Reading a nanobody interface with a DUF5678 protein

A tyrosine closes the chain of the target, a bacterial DUF5678 domain-containing protein, and the starting nanobody meets it with both its framework and its CDR3 loop. The rest of the site includes the loop leading to that tyrosine, nearby strands, the opening residues and a helix rich in aromatic and acidic side chains.

Target: MLKRGTPEFERYWEDQEWALDHYTELMAQYLDQWVAVVNKQVVAAGEGIKEARRVAKEKTGEEHIPVIFLEGSFRVY

Starting binder: QVQLVESGGGSVQAGGSLRLSCAASGNGASDFDLGWFRQGPGKEREGVASISKLFDLTYYTDSVKGRFTISQDNAKNTIYLQMNSLKPEDTAMYFCAGVEWFPYRGKILLRPHYWGRGTQVTVSS

Modelled complex:
């Protein structure tokens, strides 16, 4: 669980927002892949969400890492 | 493969109540939060409510605040939507979805990855 107001929460939130702001650029490189983002950088990518998260945790030591799927049709509500 | 099964829809008079349930199962179901969306006649699909296990937060669209309550039972991997003080405007097909939560410019955006088949809610005058 990631608590609002902690540095970890804010970093998670910032990284996720960064990925959304750069979605087109990320899609050009990582189409149909899950990408894990830490400190506004892609640190792992792959076809499985769990594998991308696992590799990212090993590389960075972060407990909570946003992992975002890149697809040509992206819809939010 | 994720499966989402909604139940609890039906017809009620204005002012009435209904409780929707959505049970999630299958490989990968725990990788997403769950939320409710709806699509009324001639309208675009819209987010209604979602609850995040990771952030321990709830989201409600403005038109249902104070009337609808989302809750979860993590042991059953199920979410519920208690809908009180129902209005004809709440008439819609209600869908459960597996979602990612995205903060953006002071708002919460929901990105659905999986959809249930939907359950109809009809509110008559």
């Amino acid at each position: 669980m990631l608590k609002r107001g902690t540095p970890e929460f804010e970093r998670y939130w910032e990284d996720q927002e960064w990925a959304l702001d750069h979605y087109t650029e990320l899609m050009a490189q990582y189409l149909d892949q899950w990408v894990a983002v830490v400190n506004k950088q892609v640190v792992a990518a792959g076809e499985g969400i769990k594998e991308a998260r696992r590799v990212a945790k090993e590389k960075t030591g972060e407990e909570h890492i946003p992992v975002i799927f890149l697809e040509g049709s992206f819809r939010v509500y | 493969q994720v499966q989402l099964v909604e139940s609890g829809g039906g017809s009620v008079q204005a002012g009435g109540s209904l409780r929707l349930s959505c049970a999630a199962s299958g490989n990968g179901a725990s990788d997403f939060d769950l939320g409710w969306f709806r699509q009324g006649p001639g309208k675009e699909r819209e987010g209604v409510a979602s609850i995040s296990k990771l952030f321990d937060l709830t989201y409600y669209t403005d038109s249902v605040k104070g009337r609808f309550t989302i809750s979860q039972d993590n042991a059953k991997n199920t979410i519920y939507l208690q809908m009180n003080s129902l209005k004809p405007e709440d008439t819609a097909m209600y869908f459960c979805a597996g979602v990612e939560w995205f903060p953006y410019r002071g708002k919460i955006l929901l990105r659905p990855h999986y959809w249930g088949r939907g359950t109809q809610v009809t509110v008559s005058s």

Every structure and change in binding described here is predicted rather than measured. Numbering runs sequentially along each chain, not by an antibody scheme. Each candidate is built on the baseline, the best design so far, and compared with it.

Q: What do L54Y in CDR2 and F102P in CDR3 do to the strength of the complex?

A: Nothing notable is predicted, so the baseline stays. Binder Tyr54 gains a hydrogen bond to target His64 but loses leucine's backbone bond to target Leu2. Proline gives up target Leu20, Ile68 and Phe74 and lies against Trp13 and Gln16. The binder shifts and makes new contacts that may offset these losses.

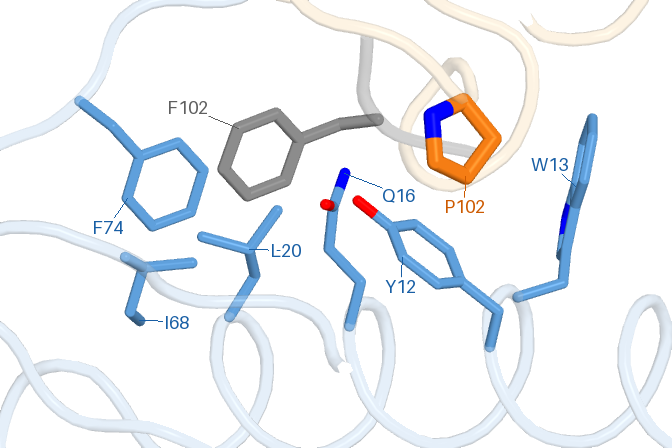
F102P, with the old side chain gray, the new one orange, and target residues including Trp13, Gln16 and Leu20 blue. The close-ups each come from a single predicted structure, whose polar contacts are dashed; the discussion ignores those that don't recur across predictions.

Q: Does the R111D variant, altered in CDR3, hold on to the target more tightly?

A: Seemingly not; its predicted grip loosens, and it is dropped. The arginine hydrogen-bonds to target Tyr23 and the Phe69 backbone and forms a salt bridge with Glu71. Aspartate cannot be placed reliably, but a short acid would plausibly miss those bonds and repel that glutamate.

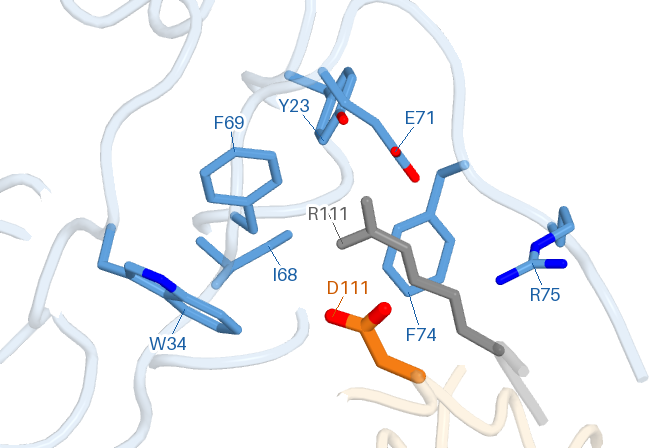
R111D near target Tyr23, Phe69 and Glu71.

Q: Does I108L in CDR3 do anything to binding at all?

A: Not really; it is computed to be neutral and is not kept. Isoleucine rests on target Trp13, whereas leucine only grazes target Tyr77, so the original contact looks dispensable.

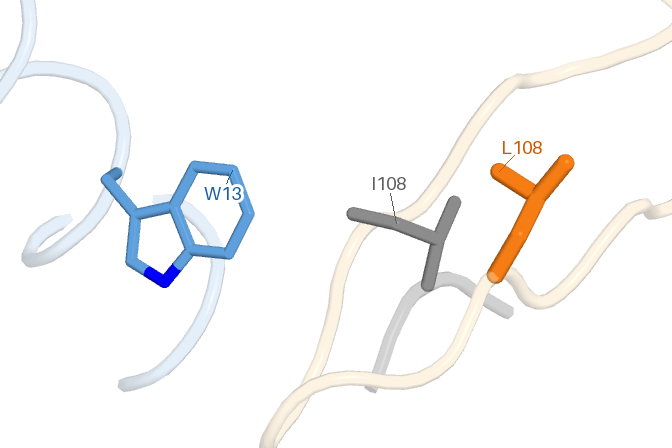
I108L with target Trp13.

Q: What does D56S in CDR2 do to the strength of the complex?

A: Nothing notable in the prediction, and aspartate stays. Both side chains lie against target Met1, a contact that apparently needs no charge.

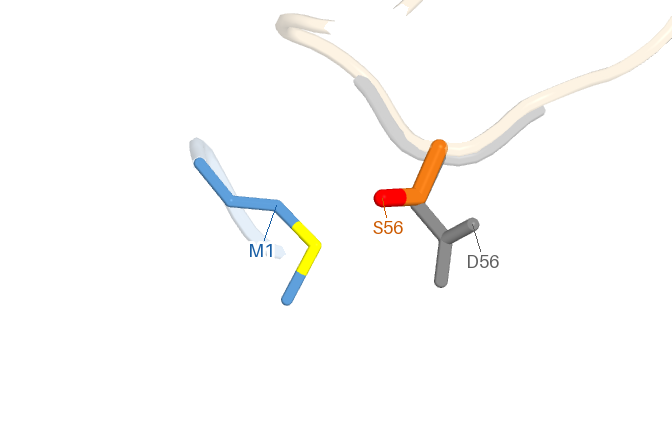
D56S beside target Met1.

Q: Does the CDR3 variant Y104F hold on more tightly?

A: Seemingly yes, as modelled, and it becomes the baseline. Removing the hydroxyl sacrifices a hydrogen bond to target Asp21 and contact with Glu17, while the ring stays against Leu20 and Asp21. The ring seems to be what matters on this helix, though the contacts do not explain the gain.

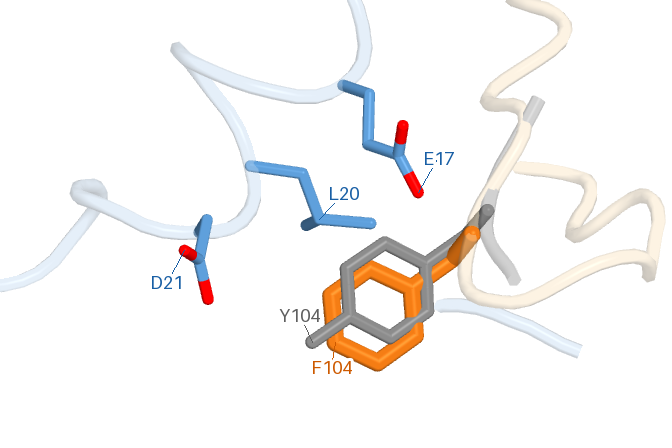
Y104F against target Glu17, Leu20 and Asp21.

Q: Do F102A and P112L, both in CDR3, do anything to binding at all?

A: Yes, they are predicted to weaken it greatly, and both are discarded. In the baseline, binder Phe102 fits among target Gln16, Leu20 and Ile68, and binder Pro112 leans on target Tyr77. The candidate has no trustworthy bound arrangement. Alanine may leave a hydrophobic gap, but either substitution could be responsible.

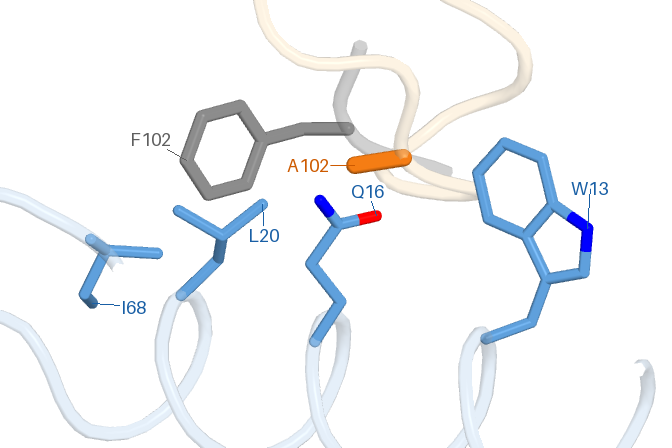
F102A among target Trp13, Gln16, Leu20 and Ile68.

Q: What does R111N do to the strength of the complex?

A: It sharply weakens the modelled complex, so arginine stays. Asparagine's placement is too uncertain to read. Since a neutral residue also fares badly, charge repulsion alone is an unlikely explanation; arginine's reach toward target Tyr23, Phe69 and Glu71 probably matters.

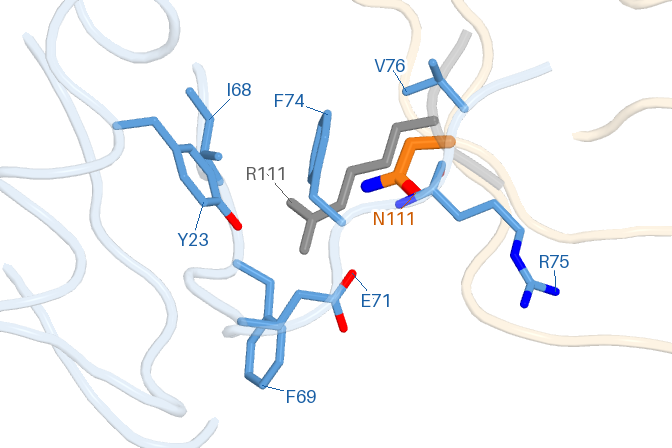
R111N with target Tyr23, Phe69, Glu71 and Phe74.

Q: Does the P103L variant, changed in CDR3, grip the target more tightly?

A: The prediction says yes, and leucine joins the baseline. Proline touches target Trp13, Gln16 and Glu17; leucine keeps Trp13 and hydrogen-bonds through its backbone to Gln16. Elsewhere, binder Glu100 gains target Trp34 and a bond to the Phe69 backbone. Replacing proline frees a backbone NH and may let the loop settle better.

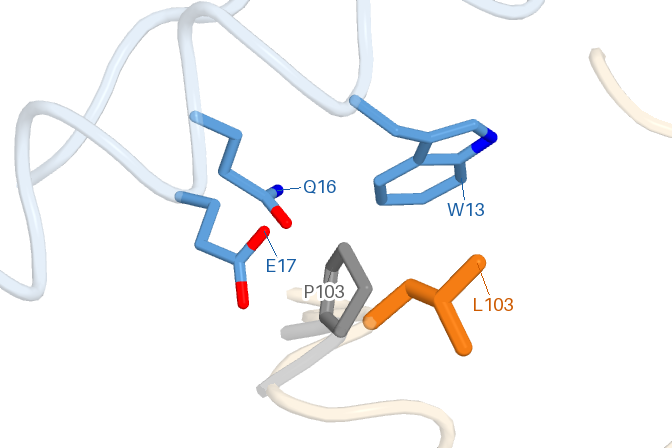
P103L beside target Trp13, Gln16 and Glu17.

Q: Does L57R in CDR2 do anything to binding at all?

A: Yes, it weakens predicted binding and is left behind. Leucine only brushes target Arg4, whereas arginine brings a second positive charge close to it. Repulsion likely outweighs a new salt bridge between binder Glu44 and target Arg75.

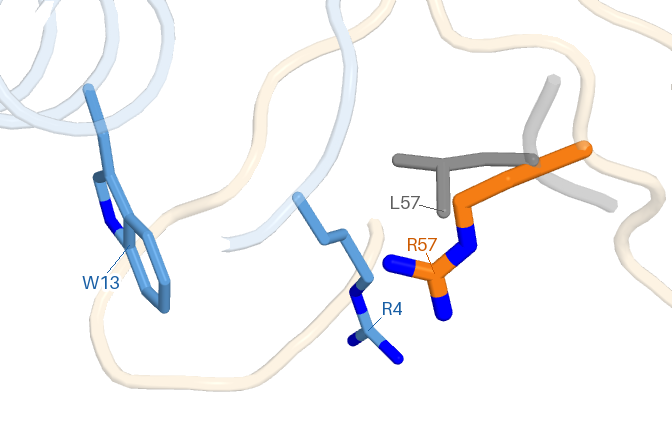
L57R near target Arg4 and Trp13.

Q: What does L110F in CDR3 do to the strength of the complex?

A: It is expected to weaken it, so leucine remains. Either residue makes a backbone-to-backbone hydrogen bond with target Tyr77, which cannot explain the difference. Binder Glu100 loses its bond to target Phe69, hinting that the larger ring disturbs the loop.

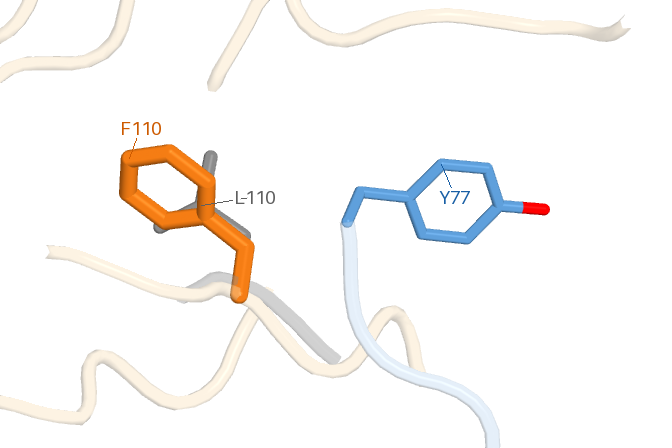
L110F beside target Tyr77.

Q: Does the variant with F32Y in CDR1 and R105Y in CDR3 hold on more tightly?

A: Seemingly yes; computed binding improves, and both enter the baseline. Binder Tyr32 keeps target Trp34 and adds Ile49. Binder Tyr105 trades salt bridges with target Glu17 and Asp21 for packing against both and a hydrogen bond to Asp21, while retaining the backbone bond to Glu17. Broader packing may help, but neither substitution can be credited alone.

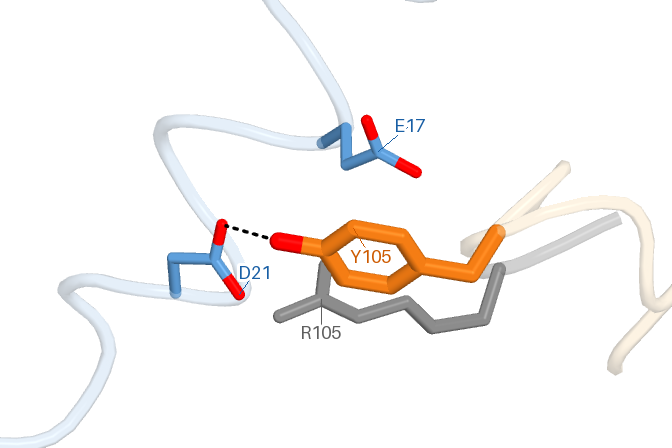
R105Y against target Glu17 and Asp21.

Q: Do L57Y and L103V together do anything to binding at all?

A: Yes, they weaken it in the model, and neither is kept. Binder Leu57 now touches target Phe9 and Trp13, but tyrosine retains only Phe9. The shorter valine still meets target Trp13 and regains a backbone bond to Gln16 that the baseline lacks. A poorer fit around these aromatics is plausible, from either substitution.

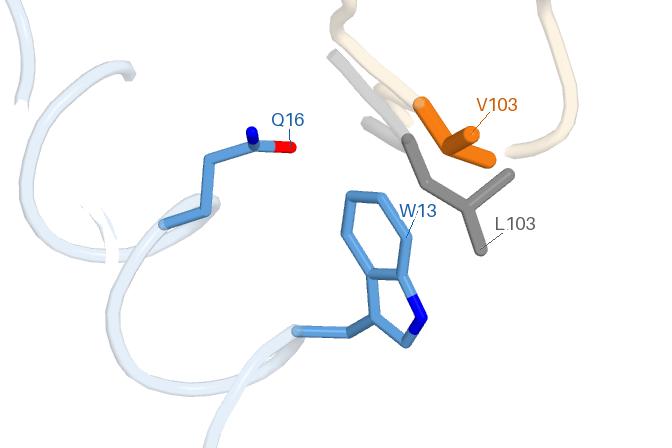
L103V with target Trp13 and Gln16.

Q: What does R111N do to the strength of the complex on the present baseline?

A: It again causes a large predicted loss and is rejected. This time asparagine can be placed: it hydrogen-bonds to target Glu71 and touches Phe74 and Val76, but lacks arginine's bonds to Tyr23 and the Phe69 backbone. That supports the inference that reach matters here.

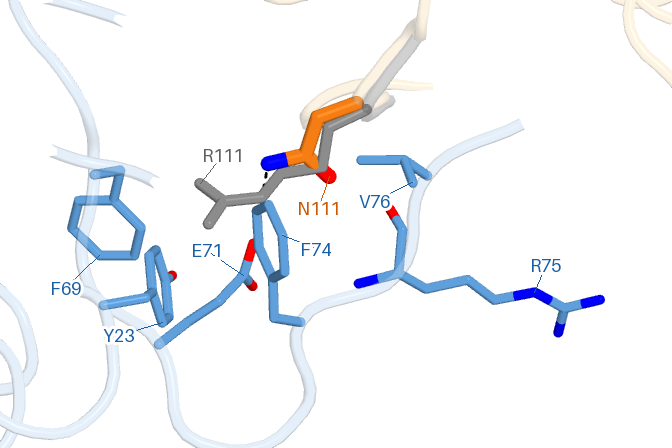
R111N among target Tyr23, Phe69, Glu71, Phe74 and Val76.

Q: Does the CDR3 variant W101I hold on to the target more tightly?

A: Seemingly yes, by a wide predicted margin, and it becomes the baseline. Tryptophan merely skims target Trp13 and Gln16, and isoleucine skims only Trp13. The gains appear elsewhere: binder Leu103 reaches target Phe9 and bonds to Gln16, and binder Asp56 pairs backbones with target Leu2. Shedding a bulky, little-used ring may let other residues seat more closely.

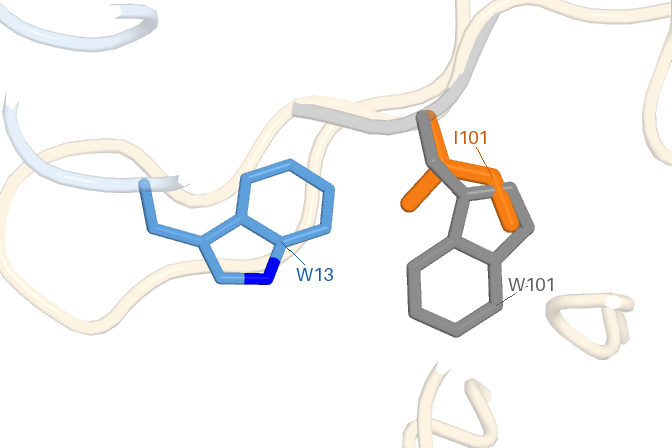
W101I near target Trp13.

Q: Do Y32K and F102N do anything to binding at all?

A: Yes, they severely weaken computed binding, and the baseline stands. Lysine keeps target Trp34 but loses Ile49. Asparagine hydrogen-bonds to target Gln16 and still touches Leu20, yet abandons Ile68, Phe74 and Val76. Both put polar groups where rings cover hydrophobic surface, a likely cost that cannot be divided between them.

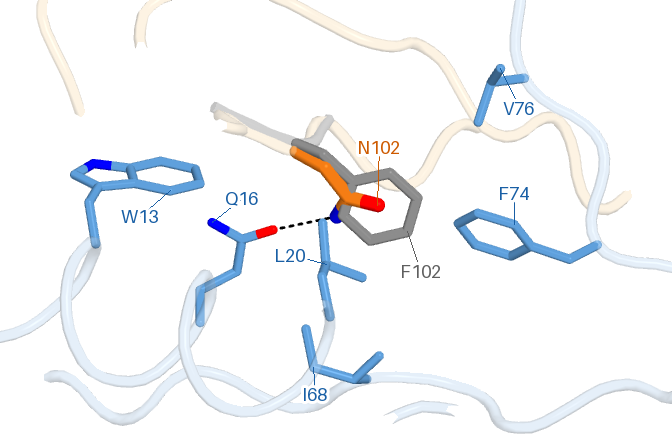
F102N among target Gln16, Leu20, Ile68, Phe74 and Val76.

Q: What does F104Y do to the strength of the complex?

A: Nothing notable is predicted, so phenylalanine stays. Both rings lie on target Glu17, Leu20 and Asp21, and tyrosine restores the hydrogen bond to Asp21 without evident benefit. Phenylalanine's earlier advantage seems to depend on the surrounding design.

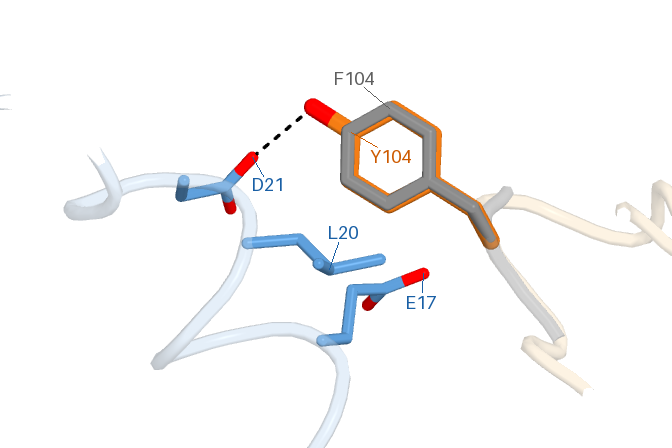
F104Y against target Glu17, Leu20 and Asp21.

The best design carries F32Y, W101I, P103L, Y104F and R105Y. It is predicted to bind far better than the starting nanobody, with a confidently modelled interface.

Final binder: QVQLVESGGGSVQAGGSLRLSCAASGNGASDYDLGWFRQGPGKEREGVASISKLFDLTYYTDSVKGRFTISQDNAKNTIYLQMNSLKPEDTAMYFCAGVEIFLFYGKILLRPHYWGRGTQVTVSS

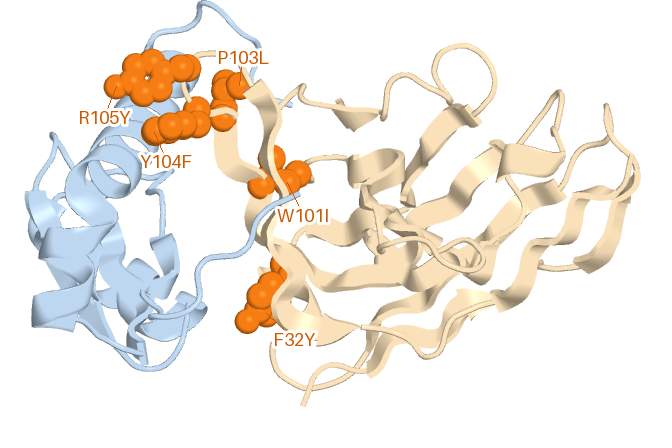
The whole final complex, with the target pale blue, the binder pale orange and side chains that differ from the start as orange spheres.

The predictions favor an interface carried mainly by CDR3. Their clearest preference is for binder Arg111, long enough to bond with target Tyr23 and Phe69 and charged to pair with Glu71. Along the target helix, they favor leucine at binder position 103 and an aromatic ring at 104, with isoleucine rather than tryptophan at 101. Binder Phe102 spans hydrophobic target residues from Leu20 to Val76, while binder Tyr32 and Tyr105 broaden the packing. Support for those three comes only from paired substitutions, and proline at 102 is tolerated alongside L54Y when the binder shifts.

The same predictions argue against short polar residues at binder position 111, a positive charge at 57 beside target Arg4, and phenylalanine at 110, where the binder's backbone holds the target's terminal Tyr77. More tentatively, they discourage replacing the binder's rings with lysine at 32 or with alanine or asparagine at 102.